Changing a nanobody against a cytoplasmic protein, one residue at a time

An aspartate on one of the target's loops stood out in this site, ringed by hydrogen bonds from the nanobody's CDR2. Nearby, CDR3 lay across strands bearing valines, leucines and arginines. The target is identified only as a cytoplasmic protein, and this sequence may be a single domain of it.

Target: MDLDPVVTNPDAYRVIFENDRVRVLEYRDQPGHRTQPHQHPDSVMYTLSSFRRKLGVGGREVEVELQAGEARWLDAQEHYGENIGDSPTHTIFVELKEPAPGAAPGAAPAGGQPLGPSA

Starting nanobody: QVQLVESGGGLVQTGGSLRLSCAASGRTSSLSGSGWFRQAPGKEREFVSSISWSGRGTFYANSVKGRFTISRDNAKNTVYLQMNSLKAEDTAVYYCAAAVFFIGGEMPPSLYDYWGQGTQVTVSS

A model of the two together, with the target as the first chain:
């Protein structure tokens, strides 16, 4: 099962930088665009535009509005989204390749758990 | 099916410190983040701080930035709010909240699924 954003949503995500510590994705869409479900590791999201989105996992959906210039930490997670506003979504994700602090030696980078009830 | 219990409130003088705790029990594995809100008499409930489940994503309202620190003890399923340099305007009932779907930053109260009953913080001169 491959939930990598660049595999599941190649029209919206592209890699703009990568090394052995991080992968930086650029996300772009237009109003009405809906993603396939995908999974990020632990990441920093930085907004490059203001937008309104519906975000969902496991049958729970929420509407959020973010402003350009916000930086947010996202724990590893699986989700899908839809641009429900009237402006493009443009964001950067800096995905971490390191395991979470305190993880067992040799553990893979932190993987997501489903957010919310699984439907 | 999540219960949140706040503790650590009380009376403190201006410039003093308090540490609030929020212990979560029940089906906590579905939670992805927590927050603190406060409500003073005659005012609307306002955002104070939030933290992701891992403890690594933190965010603060401008009015408390630099004075308050949110943290999480994953082994105890407990979120803390360390409040330093307290001012009279910090007097409020403080509420712990938890969310199944958490996107970091300031989230409106409607996106939090579970709420504690609140703990009073009173800052006197």
């Amino acid at each position: 099962m491959d939930l990598d954003p660049v595999v599941t949503n190649p029209d919206a995500y592209r890699v703009i930088f990568e090394n052995d510590r991080v992968r930086v994705l650029e996300y772009r869409d237009q109003p009405g665009h809906r993603t396939q479900p995908h999974q990020h590791p632990d990441s920093v999201m930085y907004t490059l535009s203001s937008f309104r989105r519906k975000l969902g996992v496991g049958g729970r959906e929420v509407e959020v509005e973010l402003q350009a210039g916000e930086a947010r930490w996202l724990d590893a997670q699986e989700h899908y989204g839809e641009n429900i506003g009237d402006s493009p979504t443009h964001t950067i994700f800096v995905e971490l390749k390191e395991p979470a602090p305190g993880a067992a030696p040799g553990a893979a980078p932190a993987g997501g758990q489903p957010l919310g009830p699984s439907a | 099916q999540v219960q949140l219990v706040e503790s650590g409130g009380g009376l403190v003088q201006t410039g003093g410190s308090l540490r609030l705790s929020c212990a979560a029990s029940g089906r906590t594995s579905s939670l992805s983040g927590s927050g603190w809100f406060r409500q003073a008499p005659g005012k609307e409930r306002e955002f104070v701080s939030s933290i992701s489940w891992s403890g690594r994503g933190t965010f603060y309202a401008n009015s408390v930035k630099g004075r308050f620190t949110i943290s999480r003890d994953n082994a105890k399923n407990t979120v803390y709010l360390q409040m330093n340099s307290l001012k009279a305007e910090d007097t409020a009932v403080y509420y712990c909240a938890a969310a199944v779907f958490f996107i970091g930053g300031e989230m409106p109260p409607s996106l939090y699924d579970y709420w504690g009953q609140g703990t009073q913080v009173t800052v006197s001169s």

All structures and outcomes here came from computation, so they are plausible estimates rather than measurements. Numbering runs sequentially along each chain, not by an antibody scheme.

At the start, the binder's Ser52, Trp53 and Ser54 hydrogen-bonded to that aspartate, Asp75. Binder Arg56 and Asp113 formed salt bridges with target Asp42 and Arg60, respectively, while binder Phe101, Ile103 and Leu111 covered the hydrophobic strand surface. Each mutant was made from the running best, initially this design, and compared with it.

1. After Ser52→Thr in CDR2, predicted binding of the target deteriorated. The serine had hydrogen-bonded to target Asp75, whereas the mutant could not be placed on the target with confidence. Threonine keeps the hydroxyl but adds a methyl beside it, which may have crowded the loop or turned the hydroxyl away. Ser52 stayed.

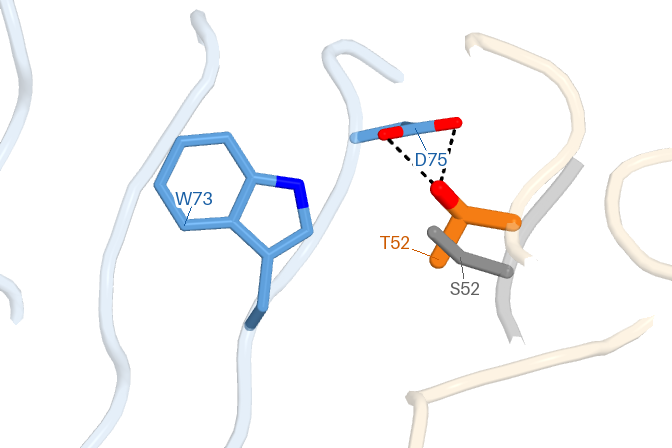
Ser52→Thr near target Trp73 and Asp75, with the old side chain gray, the new one orange and target residues blue, as in all close-ups. Throughout, dashed lines are the polar contacts of just the one model drawn; only those that persist from model to model count as bonds in the text.

2. With Asp113→Glu in CDR3, the modelled complex held about as well as before. The aspartate had formed a salt bridge with target Arg60, which the longer glutamate only grazed. Losing that pairing apparently cost little, but the change offered no gain and was not kept.

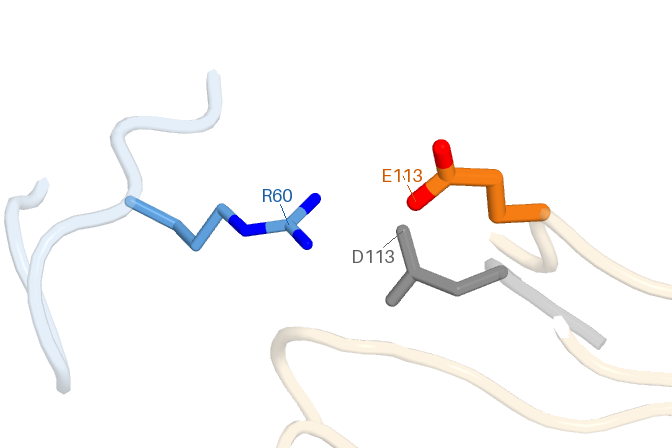
Asp113→Glu beside target Arg60.

3. The Asp113→Ala form of the binder was predicted to grip the target about as tightly. Alanine gave up the salt bridge and had no lasting contact of its own. Elsewhere, binder Val100 settled against target Arg60, Ile103 reached target Leu66, and the backbone of Glu106 hydrogen-bonded to target Arg72. These may have compensated, though both changes at 113 suggested that the bridge was dispensable, as exposed ion pairs often are. The running best was unchanged.

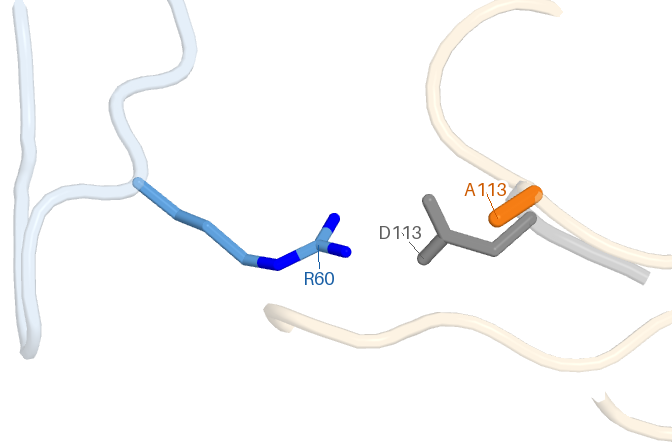
Asp113→Ala beside target Arg60.

4. After Ser30→His in CDR1, computed binding remained comparable. The serine had no consistent contact, and histidine merely brushed target Arg60 and Pro117. Binder Val100, Ile103 and Glu106 picked up the same contacts as in the previous mutant, while Leu111 came off target Val62. Position 30 seemed too peripheral to matter much, and the change was dropped.

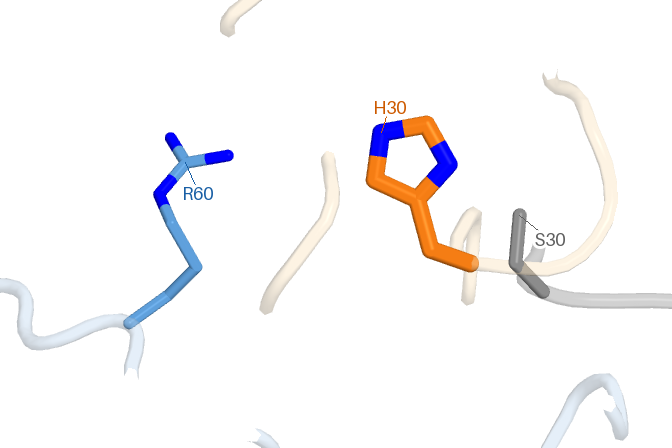
Ser30→His with target Arg60.

5. Owing to Ser32→Arg in CDR1, the predicted complex strengthened. Both serine and arginine made only glancing contact with target Asp75, so no new salt bridge accounted for it. The binder did shift on the target, and its Val100 came to rest against target Arg60. The effect may have been indirect, but the contacts did not really explain it. This mutant became the running best.

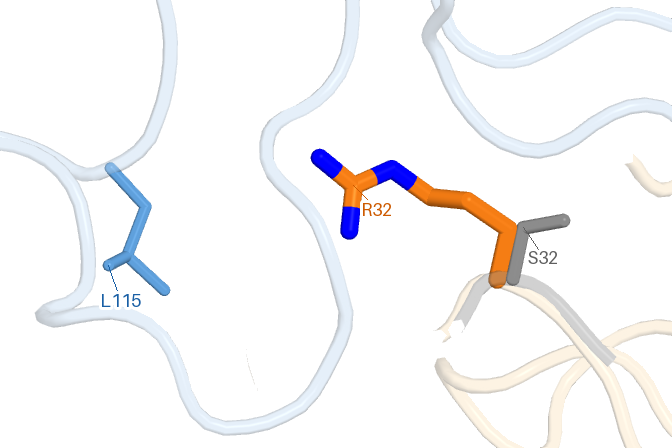
Ser32→Arg with target Leu115.

6. The Leu111→Ala form, changed in CDR3, was expected to grip the target more tightly. Alanine still lay against target Val62, as leucine had. The binder shifted again, and its Phe101 gained contact with target Gly56 and His79. Plausibly, the shorter side chain kept the useful nonpolar contact while letting CDR3 seat better. Ala111 was carried forward alongside Arg32.

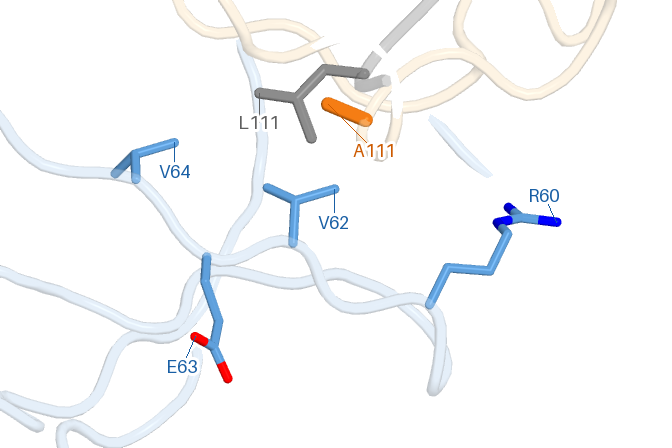
Leu111→Ala with target Arg60, Val62, Glu63 and Val64.

7. After Arg56→Lys in CDR2, modelled binding stayed about the same. In the running best, the arginine leaned on target Trp73 but no longer showed its starting salt bridge. Lysine kept the Trp73 contact, paired with target Asp42 and touched target Pro101. Either long, positive side chain seemed to suit this spot between an aromatic ring and an acid, and the extra contacts brought no clear benefit. Arg56 stayed.

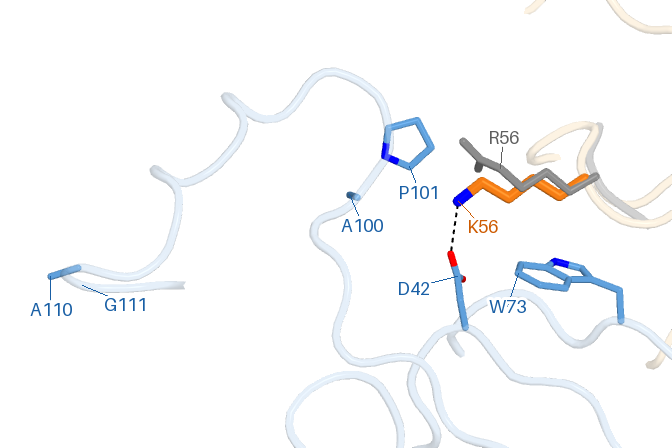
Arg56→Lys with target Asp42, Trp73, Pro101 and nearby residues.

8. With Ile103→Gln in CDR3, the computed complex weakened sharply. Isoleucine had nestled among target Leu55, Val64 and Leu74. The mutant adopted a different binding arrangement, with glutamine against target His33 instead. An amide has little to hydrogen-bond with among aliphatic side chains, which probably made the original arrangement unfavorable. The change was discarded.

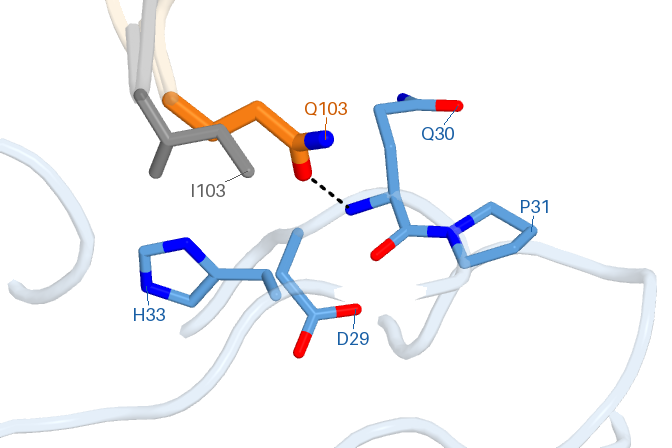
Ile103→Gln, with the old binder overlaid on the new pose, near target Asp29, Gln30, Pro31 and His33.

9. The Phe101→Tyr form, also changed in CDR3, was predicted to grip the target far less tightly. Phenylalanine had contacted target Leu55, Gly56, Val57, Val62 and His79. Tyrosine kept these except Gly56, and added a hydrogen bond to His79. The contacts alone hardly explained so large a drop. Perhaps the hydroxyl made the side chain too long or too polar to sit well, at a cost the new bond could not repay. The running best kept Phe101.

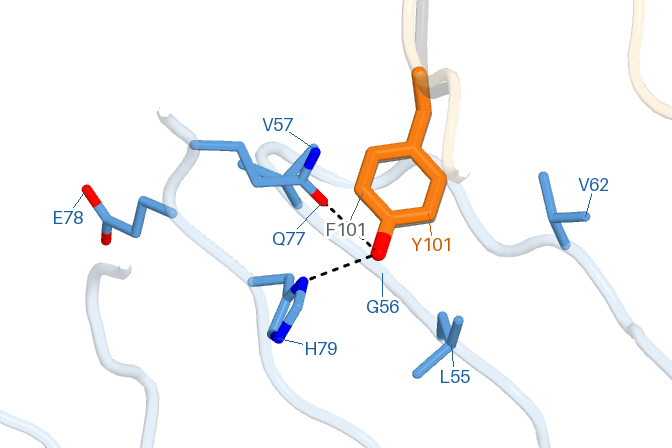
Phe101→Tyr with target Leu55, Gly56, Val57, Val62 and His79 among the residues drawn.

10. After Ile103→Asp, predicted binding deteriorated severely. Where isoleucine had rested on target Leu55, Val64 and Leu74, aspartate left the binder without any reliable placement. Stripping water from a carboxylate to bury it against hydrocarbon is costly, so this fitted the glutamine result: the patch appeared to need a nonpolar partner. Ile103 was retained.

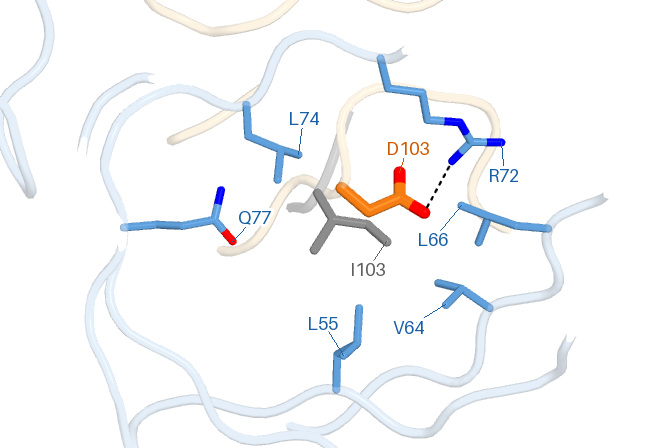
Ile103→Asp with target Leu55, Val64, Leu66, Arg72, Leu74 and Gln77.

11. Owing to Met107→Asp in CDR3, the modelled complex weakened. Methionine had only skimmed target Val62. Aspartate formed a salt bridge with target Arg72, and binder Phe59 also came against that arginine. The new contacts did not explain the loss, although a charge near the hydrophobic strands may have cost more than the ion pair returned. Met107 stayed.

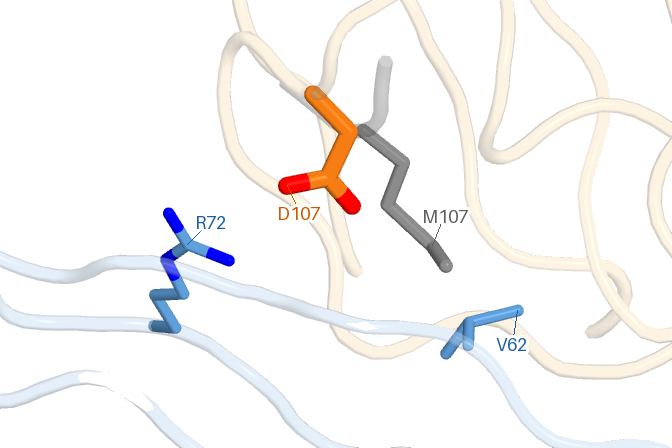
Met107→Asp with target Val62 and Arg72.

12. The Phe101→Leu form was computed to grip the target more tightly. Leucine kept phenylalanine's contacts with target Leu55, Gly56, Val57 and Val62, and gave up only His79. Taken with the tyrosine mutant, this suggested that a compact nonpolar fit mattered more than an aromatic ring or reaching the histidine. Leu101 joined Arg32 and Ala111 in the running best.

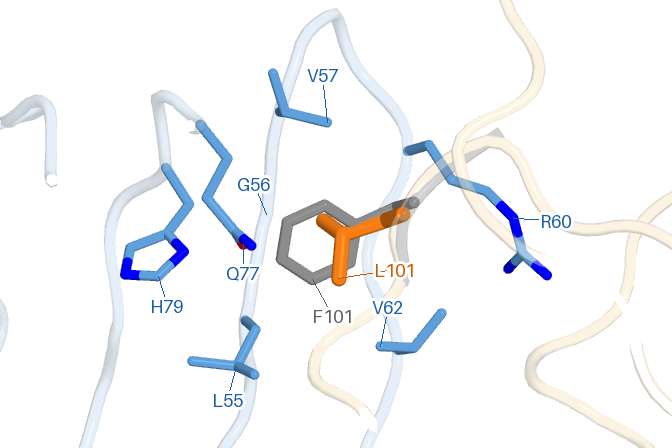
Phe101→Leu with target Leu55, Gly56, Val57, Arg60, Val62, Gln77 and His79.

13. After Ser54→Ala in CDR2, expected binding deteriorated. Serine had hydrogen-bonded to target Asp75 through both backbone and side chain, and alanine kept only the backbone bond. Binder Ile103 regained contact with target Leu74, evidently without making up the difference. The hydroxyl probably helped satisfy the carboxylate, and Ser54 was retained.

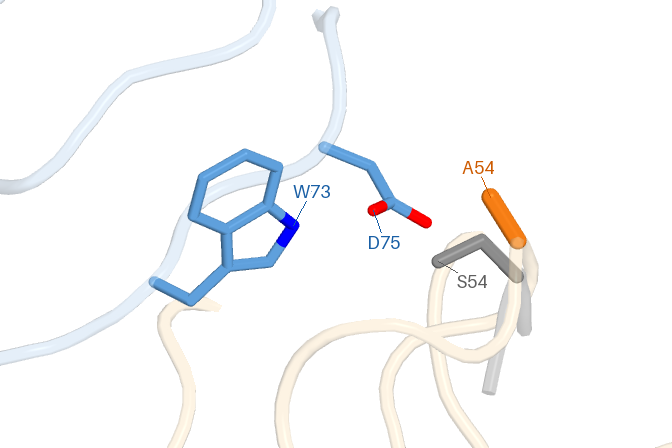
Ser54→Ala near target Trp73 and Asp75.

14. With Ile103→Leu, the predicted complex weakened, though less drastically than with the polar replacements. In the running best, isoleucine touched target Leu55 and Val64, while leucine touched Leu55 and Leu74. The two are equal in size and similarly hydrophobic, so shape was the likely cause, with isoleucine's branch near the backbone better suited to meeting Val64. The change was not kept.

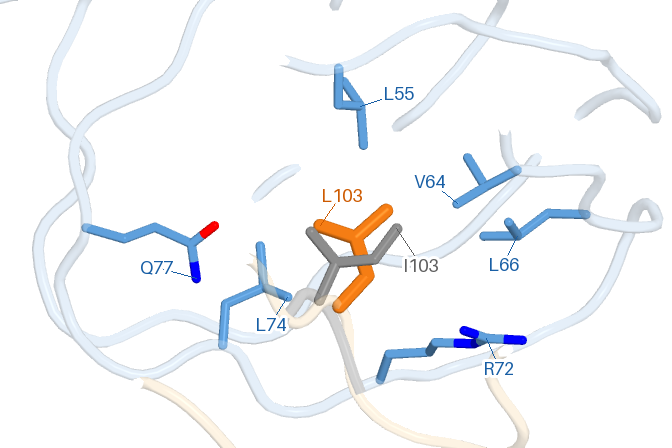
Ile103→Leu with target Leu55, Val64, Leu66, Arg72, Leu74 and Gln77.

15. The Phe102→Pro form, changed in CDR3, was modelled as gripping the target far less tightly. Phe102 had hydrogen-bonded to target Gln77 through its backbone, and the mutant had no dependable position on the target. Proline lacks an amide hydrogen and restricts the backbone, so it may have broken that bond or distorted the loop between Leu101 and Ile103. Loss of the ring could also have contributed. Phe102 stayed.

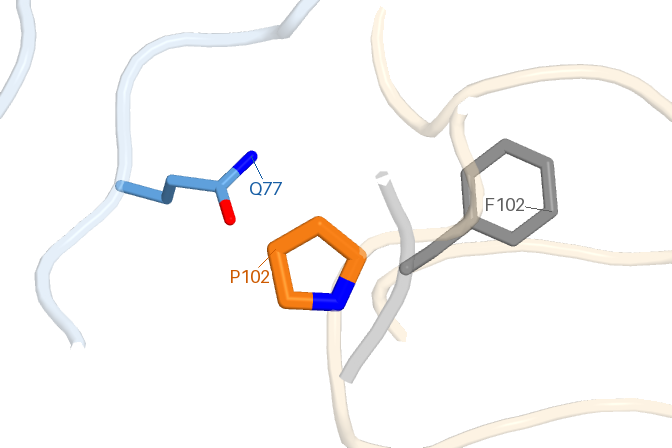
Phe102→Pro, with the mutant overlaid on the earlier design's pose, near target Gln77.

The overall best was mutant 12, carrying Ser32→Arg, Leu111→Ala and Phe101→Leu. It was predicted to bind far better than the starting nanobody, with a confidently modelled interface.

Final nanobody: QVQLVESGGGLVQTGGSLRLSCAASGRTSSLRGSGWFRQAPGKEREFVSSISWSGRGTFYANSVKGRFTISRDNAKNTVYLQMNSLKAEDTAVYYCAAAVLFIGGEMPPSAYDYWGQGTQVTVSS

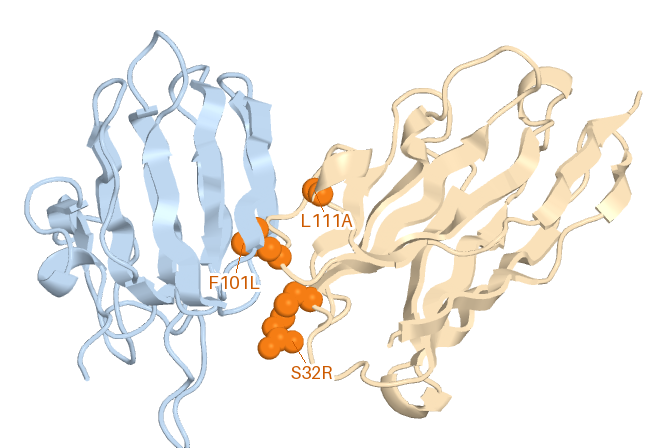
The whole final complex, with the target pale blue, the binder pale orange and side chains that differ from the start as orange spheres.

For this target, the predictions favor a well-fitted nonpolar CDR3 over Leu55, Val57, Val62 and Val64: leucine at binder position 101, isoleucine at 103 and a small alanine at 111. They also favor preserving the backbone hydrogen bonds from binder Phe102 to target Gln77 and from Gly104 to target Arg72. In CDR2, they favor serines at 52 and 54, whose hydroxyls join the loop's backbone in holding target Asp75, and accept arginine or lysine at 56. Arginine is preferred at 32 for unclear reasons, while 30 and 113 tolerated the changes tried.

The predictions argue against polar or charged side chains at 103, tyrosine at 101, proline at 102, aspartate at 107, extra bulk at 52 and removal of the hydroxyl at 54. They give little reason to chase new salt bridges or hydrogen bonds at the expense of the hydrophobic fit.